A binder for this site faces a problem of mixed chemistry. A sheet rich in valine, leucine and isoleucine lies beside a tyrosine-bearing loop, with acidic side chains scattered among the nonpolar ones. Covering the greasy parts displaces water, but any charge or backbone group buried along the way needs a new partner. The target is the ligand-binding domain of an archaeal AsnC/Lrp transcription regulator, and the binder is an 88-residue miniprotein. Every structure and binding effect described here comes from computer prediction, not experiment.

Target sequence: MAYGVLLLKVEWKNLREVIKKVAELEKVVDVFPVYGEYDVVVIIEGEDYAEIATITSEVNGYRGVKRSETLVAG

Starting binder sequence: HRIAVDVATEEQVERRKRVFPDAEVREFDIEAESEDAAILEADRIARRAYREFRRESGSGVNVSPMLVPSKDGKTFRVVAMALPLSSQ

A model of the two together, with the target as the first chain:
Amino acid sequence: MAYGVLLLKVEWKNLREVIKKVAELEKVVDVFPVYGEYDVVVIIEGEDYAEIATITSEVNGYRGVKRSETLVAG
Amino acid sequence: HRIAVDVATEEQVERRKRVFPDAEVREFDIEAESEDAAILEADRIARRAYREFRRESGSGVNVSPMLVPSKDGKTFRVVAMALPLSSQ
Repeated sequence: MAYGVLLLKVEWKNLREVIKKVAELEKVVDVFPVYGEYDVVVIIEGEDYAEIATITSEVNGYRGVKRSETLVAG
Repeated sequence: HRIAVDVATEEQVERRKRVFPDAEVREFDIEAESEDAAILEADRIARRAYREFRRESGSGVNVSPMLVPSKDGKTFRVVAMALPLSSQ
């Protein structure tokens, strides 16, 4: 069991669409908007870091996602 | 319409605090005529908190503004979390 924190910068017009689509992923336990350098925070609970990486790669390809950064928690 | 206020449950607030145990948190009780009105007030409070956090910590801070409604529909708790994201 591993947690990942995914930070997204998104096109402002796609903000709600991205949040909604990310929230549909089974391993995503939380997703919420923020103010600041990033626009969205995603919390992922996976079996291992490889599963977290697979999910982050999928989200990175969503329409409106401009860039992402992944933080993994021990 | 760049409102990042998230209407959250108590359980979601507590989970986010556990994921970010070092986050600085500010909480405010407000009253409002409706949830929509509460969201607008929470946005004002959270943007002020964001400016204060940024002034203290520099430009790298992110703030999660949450609104937690109570059962009476007129009382709300605003939670602004300053997330310690990345070492940059």

In the starting model, the binder's N-terminal loop, second helix and second strand gather around the target's Val34, Tyr35 and Gly36. Its first helix meets the target's Asp30 and Phe32 and the nonpolar sheet. Each mutant is compared with the parent sequence, meaning the best design so far.

What happens with glutamine in place of Arg15 and glutamate in place of Arg16, both in the binder's first helix?

Result: Predicted binding is much weaker. In the parent, both arginines form salt bridges with the target's Asp30. Arg15 also hydrogen bonds to the backbone of target Val29, and Arg16 lies against target Phe32. The mutant cannot be placed reliably on the target. Replacing two positive charges with a neutral group and an acid probably makes Asp30 an unwelcome neighbor, though this pair cannot separate the mutations' effects.

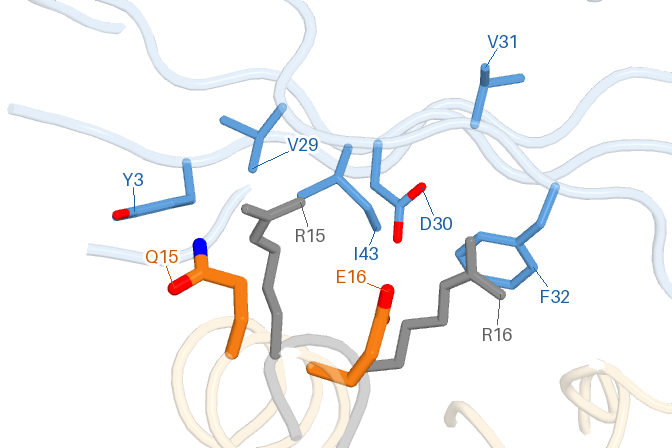
Glutamine in place of Arg15 and glutamate in place of Arg16 near target Val29, Asp30 and Phe32, with old side chains gray, new ones orange and target residues blue. In every panel, a dashed line is a polar contact in that particular model; some don't hold up in repeat predictions, and the text doesn't count them.

How does the binder fare with glutamate in place of Arg2, in its N-terminal loop?

Result: Computed binding hardly moves. Arg2 only grazes the target's Tyr35, whereas Glu2 rests against the target's Trp12 and Leu15. Other contacts shift, and the salt bridge from binder Arg15 to target Asp30 is lost, so gains and losses may cancel. The parent stays.

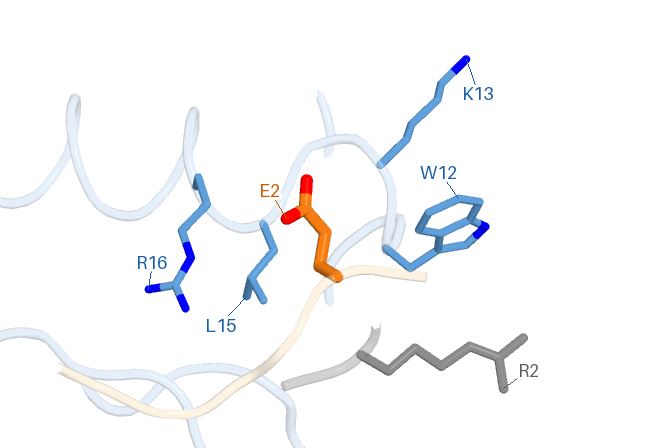
Glutamate in place of Arg2, with target Trp12, Lys13, Leu15 and Arg16.

What does tryptophan in place of Ala4, in the same loop, do?

Result: The mutation is expected to enhance affinity. Ala4 touches the target's Pro33, Val34 and Tyr35. Trp4 keeps these neighbors and also reaches the target's Trp12 and Leu15, while its hydrogen bond goes to the backbone of Val34 instead of to Tyr35. The broad indole ring likely covers nonpolar surface that a methyl group cannot span. Trp4 joins the parent sequence.

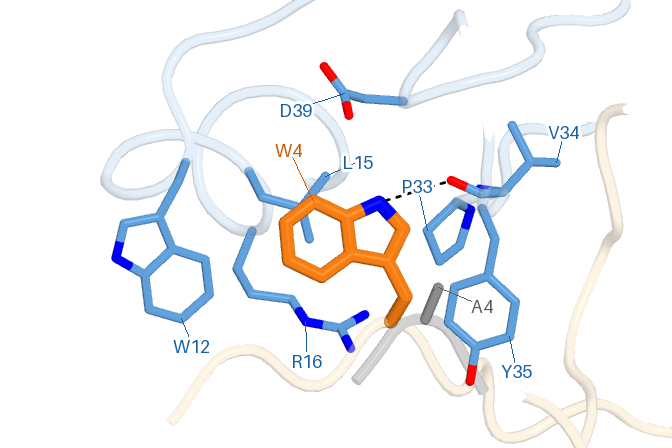
Tryptophan in place of Ala4, among target Trp12, Leu15, Pro33, Val34 and Tyr35.

What is the effect of glutamine in place of Asn62, on the binder's second strand?

Result: The calculation shows no clear preference. Asn62 touches the target's Val34 and Gly36 and hydrogen bonds to the backbone of Glu37 and Tyr38. The longer amide keeps the bond to Tyr38 and leans on that residue, but gives up the other contacts. The trade looks even, and Asn62 stays.

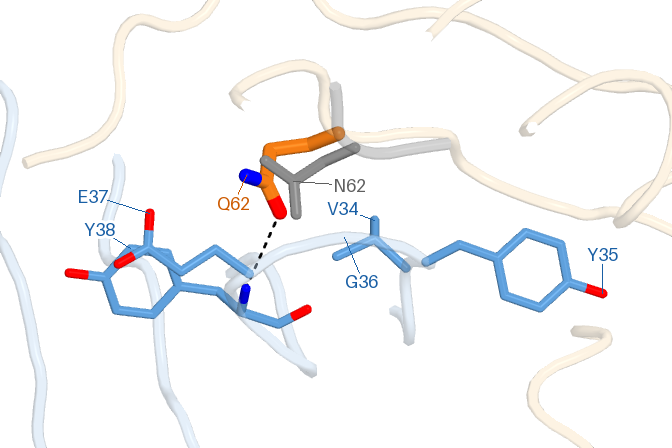
Glutamine in place of Asn62, beside the target loop from Val34 to Tyr38.

How does leucine in place of Val19, in the first helix, compare?

Result: Computed binding goes up. Both side chains contact the target's Ile43, and the binder's neighboring Phe20 shifts from target Val5 and Val41 onto Ile43 as well. Leucine may fit this nonpolar patch more closely, and it generally suits a helix better than valine, but the contacts alone do not settle the reason. Leu19 is carried forward.

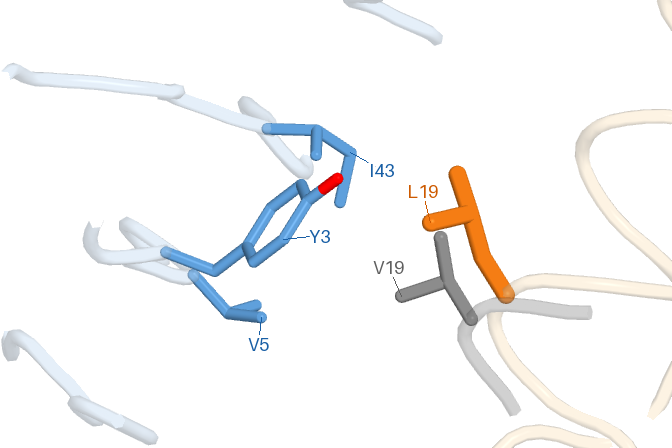
Leucine in place of Val19, with target Tyr3, Val5 and Ile43.

What follows from glycine in place of Ala46, in the binder's second helix?

Result: This mutant is strongly disfavored by the calculation. The methyl group of Ala46 sits against the target's Tyr35, which glycine scarcely reaches, and binder Val63 also loses its packing against that tyrosine. The mutation probably leaves a gap beside the ring, and glycine's flexibility may loosen the helix too. Ala46 is retained.

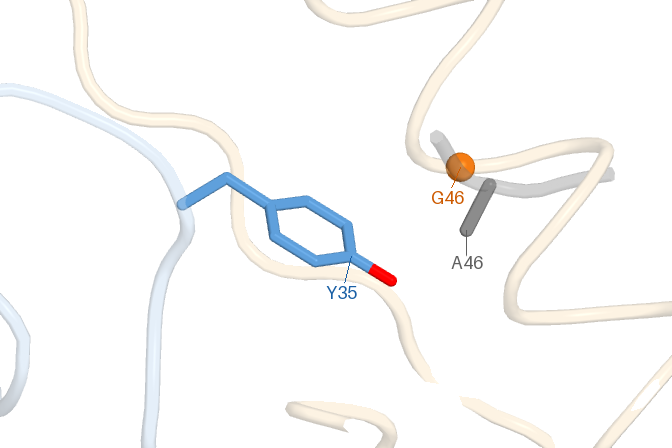
Glycine in place of Ala46, next to target Tyr35.

What about glutamine in place of Asn62 together with alanine in place of Pro65, both on the second strand?

Result: Predicted binding is stronger. Gln62 keeps the asparagine's contact with target Val34 and its hydrogen bond to the Tyr38 backbone, and adds packing against Tyr38. Ala65 touches target Tyr35, as the proline does. Binder Trp4 resettles, leaving target Leu15 and exchanging its bond to Val34 for hydrogen bonds with Tyr35 and Asp39, while binder Val5 comes against Tyr35.

Gln62 alone makes no difference in an earlier parent, but Ala65 is not tested alone, so the gain belongs to the pair. Both mutations enter the parent sequence.

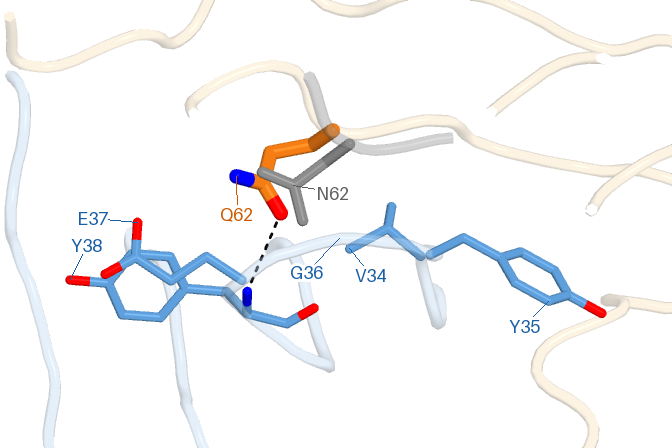
Glutamine in place of Asn62 in the double mutant, with target Val34, Tyr35 and Tyr38.

How does the design respond to asparagine in place of Leu85, in the binder's C-terminal loop?

Result: Predicted affinity is about the same. Leu85 lies on the target's Val5, Val41 and Leu71, while polar Asn85 only brushes Leu71. Binder Phe20 picks up contact with target Val5, which may make up part of the loss. The parent is unchanged.

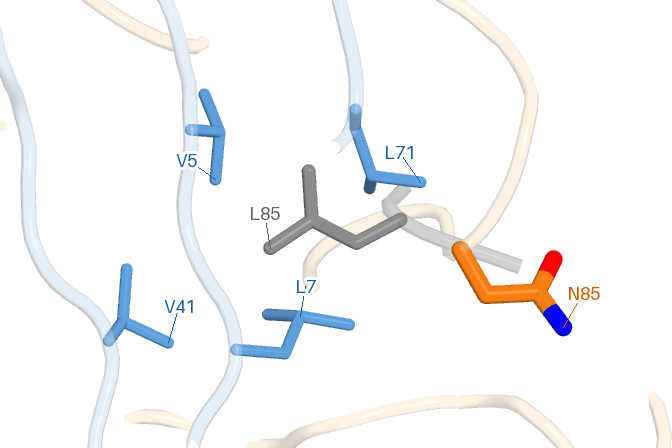
Asparagine in place of Leu85, over target Val5, Leu7, Val41 and Leu71.

What comes of lysine in place of Ser87, near the binder's C-terminus?

Result: Computed binding stays level. Serine and lysine alike make only glancing contact with the target's Glu69. Opposite charges could attract here, but no salt bridge appears, perhaps because a flexible lysine at the end of a chain is well served by water. Ser87 stays.

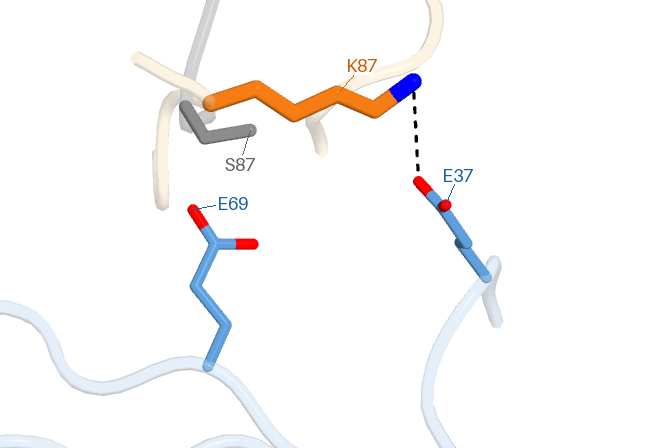
Lysine in place of Ser87, with target Glu37 and Glu69.

What happens with glutamate in place of Asp43, in the binder's second helix?

Result: The mutation is expected to reduce affinity sharply. Asp43 hydrogen bonds to the target's Tyr35, whereas Glu43 finds no lasting partner on the target. Binder Trp4 also loses its packing against target Val34 and Tyr35 and its backbone hydrogen bond to Tyr35. The charge is the same, so the extra methylene probably carries the carboxylate out of position. The parent keeps Asp43.

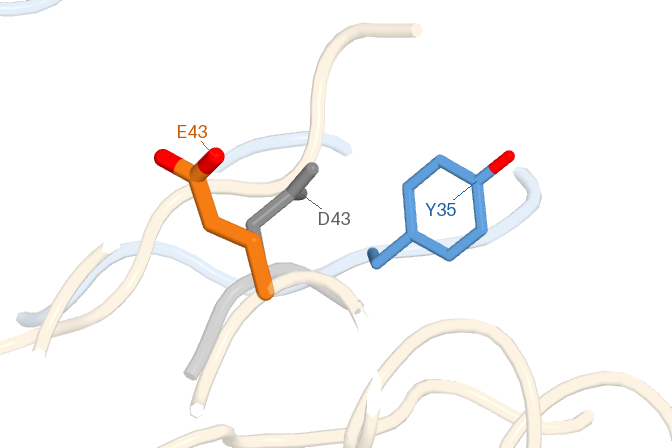
Glutamate in place of Asp43, beside target Tyr35.

How does methionine in place of Leu83, on the binder's third strand, perform?

Result: It is neither favored nor disfavored by the calculation. Both residues rest on the target's Phe32, although binder Leu85 loses touch with target Val5. Nonpolar side chains of similar size seem to cover the ring equally well, and Leu83 remains.

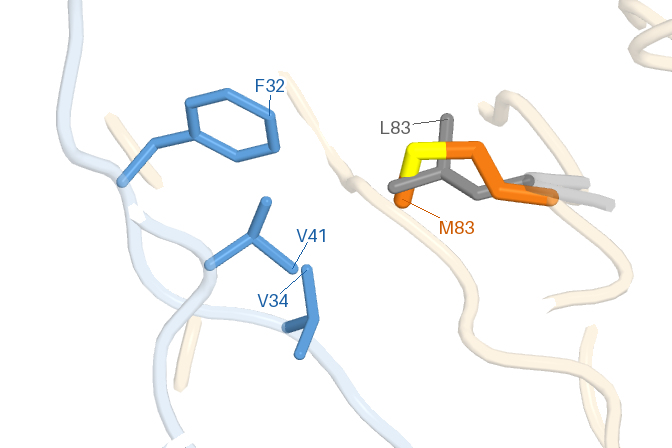
Methionine in place of Leu83, with target Phe32, Val34 and Val41.

What does isoleucine in place of Val63, on the second strand, change?

Result: Predicted binding is essentially unchanged. Either residue makes a backbone-to-backbone hydrogen bond with the target's Tyr35, an interaction that needs no particular side chain, and both are branched residues suited to a strand. Binder Tyr50 loses contact with Tyr35 at no evident cost. Val63 is kept.

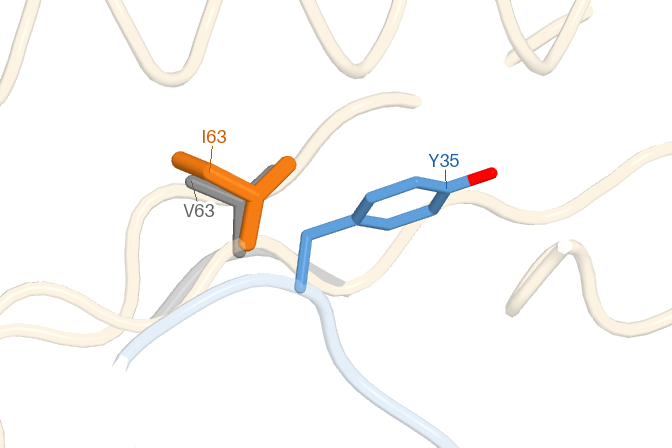
Isoleucine in place of Val63, alongside target Tyr35.

How does the binder do with valine in place of Leu85?

Result: Computed binding holds steady. The shorter side chain leaves the target's Val5, Val41 and Leu71 and settles on its Leu7. Since asparagine is also tolerated, this loop position appears to contribute little, despite its nonpolar surroundings. The parent stands.

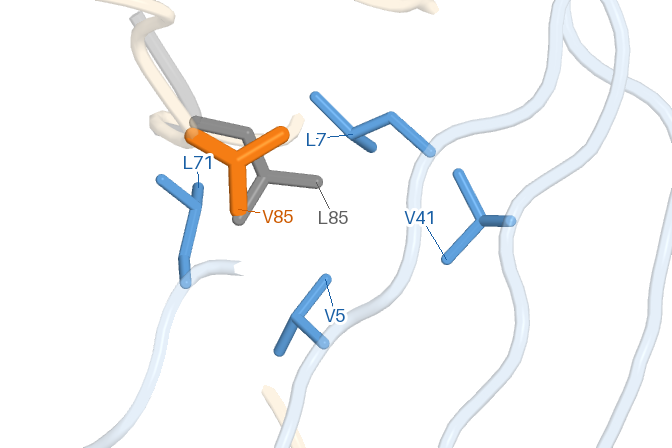
Valine in place of Leu85, with target Val5, Leu7, Val41 and Leu71.

What is the outcome with phenylalanine in place of Ser64, on the second strand?

Result: Computed binding goes down steeply. Ser64 sits against the target's Phe32, and with phenylalanine there the calculation finds no dependable arrangement of the complex. Aromatic rings often pair well, but this one probably lacks room, lying between two binder residues that contact target Tyr35. Ser64 stays.

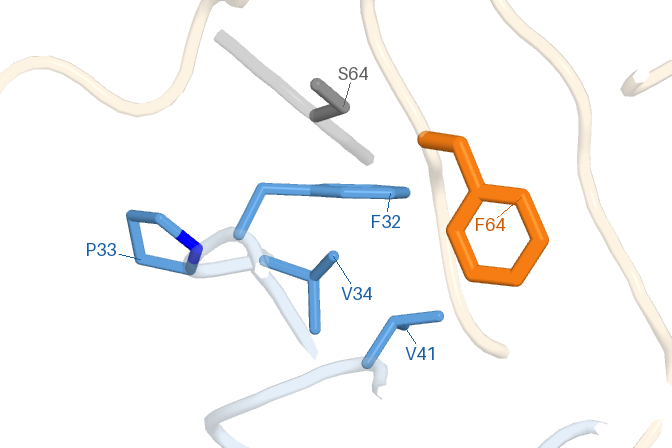
Phenylalanine in place of Ser64, near target Phe32, Pro33, Val34 and Val41.

What about alanine in place of Tyr50, in the second helix?

Result: No appreciable change in affinity is predicted. Tyr50 touches the target's Tyr35 and Gly36, and alanine makes no consistent contact with the target. The contacts do not explain why so large a side chain can be spared, a reminder that touching the target need not mean contributing much. The mutation is not adopted.

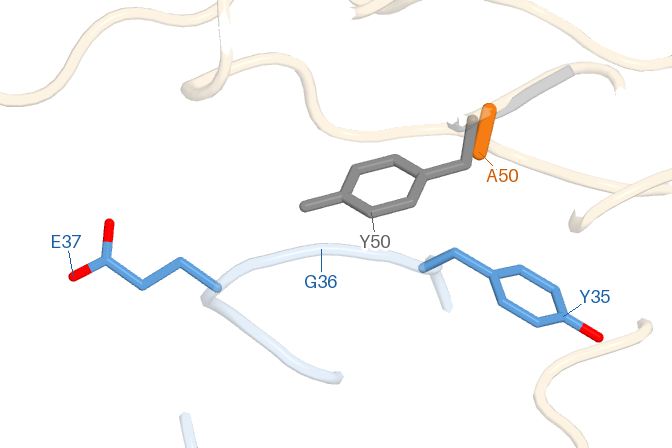
Alanine in place of Tyr50, with target Tyr35, Gly36 and Glu37.

What follows from valine in place of Arg2?

Result: Predicted binding is weaker. In the current parent, Arg2 lies against the target's Trp12, whereas valine has no persistent target contact. Binder Trp4 also parts from Trp12, and binder Val5 from target Tyr35. Glutamate is tolerated here in the starting design and also reaches Trp12, so a long, polar side chain may matter more than the sign of its charge. Arg2 remains.

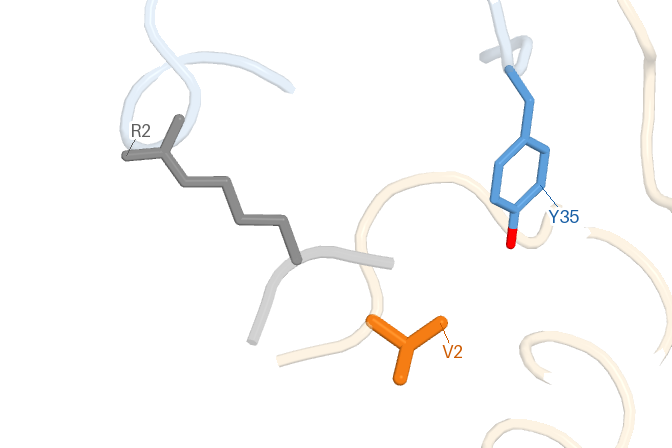
Valine in place of Arg2, with the old binder laid onto the new pose and target Tyr35 drawn.

How does leucine in place of the binder's Val5, in the N-terminal loop, fare?

Result: The calculation rates the two about equally. Valine contacts the target's Tyr35, while with leucine the backbone at binder positions 3 and 5 hydrogen bonds to the target's Arg16. The loop seems to exchange one set of contacts for another of similar worth. Valine stays.

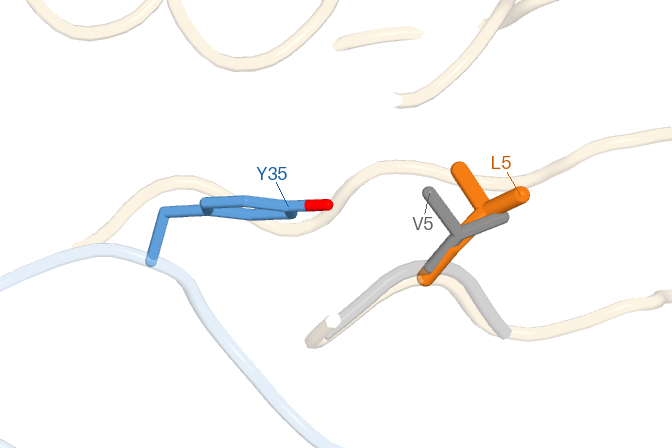
Leucine in place of binder Val5, near target Tyr35.

What does glutamine in place of Arg15 do on its own?

Result: Predicted affinity barely changes. Arg15 lies against the target's Asp30 and forms a salt bridge with it, while Gln15 only skims Val29 and Asp30. Binder Arg16 is still there to pair with the aspartate. This suggests that the earlier double mutant suffers from Glu16, or from losing both arginines together, although the parents differ. Arg15 is kept.

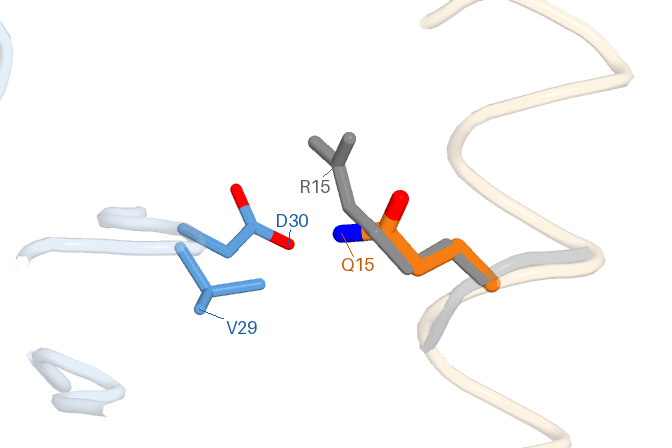
Glutamine in place of Arg15, with target Val29 and Asp30.

What is the effect of asparagine in place of Ser87?

Result: Computed binding is much as before. Serine hardly meets the target's Glu69, and asparagine makes similarly faint contact with Glu69 and Leu71. As the lysine mutant also suggests, this position seems too peripheral to matter much. The parent is retained.

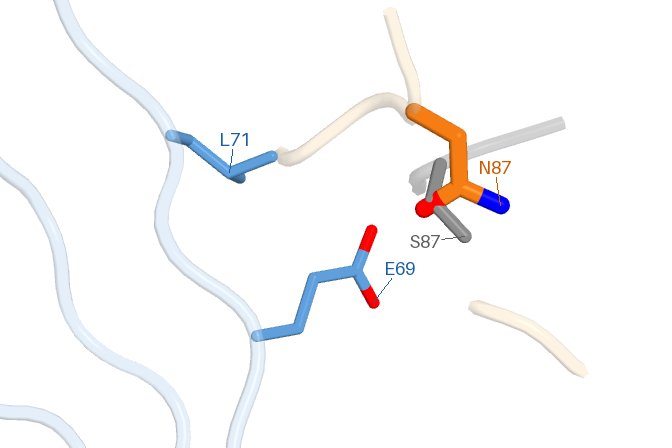
Asparagine in place of Ser87, with target Glu69 and Leu71.

The best design overall carries tryptophan in place of Ala4, leucine in place of Val19, glutamine in place of Asn62 and alanine in place of Pro65. Its predicted binding is much stronger than that of the starting design, and its interface is modelled with confidence.

Final binder sequence: HRIWVDVATEEQVERRKRLFPDAEVREFDIEAESEDAAILEADRIARRAYREFRRESGSGVQVSAMLVPSKDGKTFRVVAMALPLSSQ

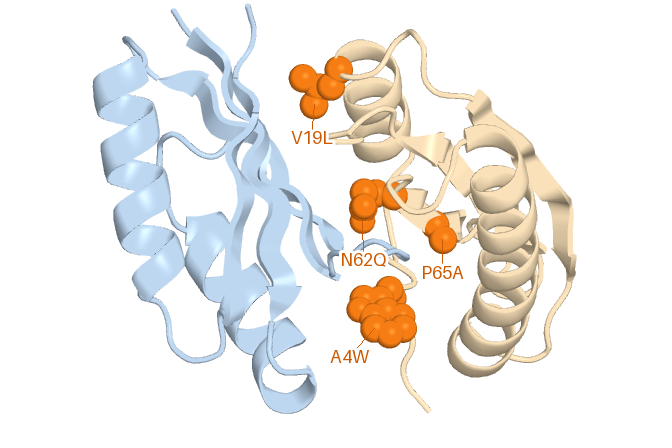
The whole final complex, with the target pale blue, the binder pale orange and the side chains that differ from the start as orange spheres.

What, then, does this target want from a binder? Above all, the predictions favor a close fit around its Tyr35: a short aspartate at binder position 43 for hydrogen bonding, an alanine methyl at 46 against the tyrosine, and a strand backbone at 63 to pair with its main chain. Glutamine at 62 and alanine at 65 are favored as a pair. A large aromatic residue at binder position 4 bridges the target's Trp12 and its Pro33 to Tyr35 stretch, apparently helped by a long side chain at 2. Leucine at 19 suits the target's Ile43, and its Asp30 appears to want at least one positive partner, which Arg16 supplies.

The calculations disfavor glycine at binder position 46, the longer acid at 43, a bulky ring at 64, valine at 2, and glutamine at 15 combined with glutamate at 16. Binder positions 5, 50, 63, 83, 85 and 87 accept the single substitutions tried with little predicted effect, as does 15 while Arg16 is present.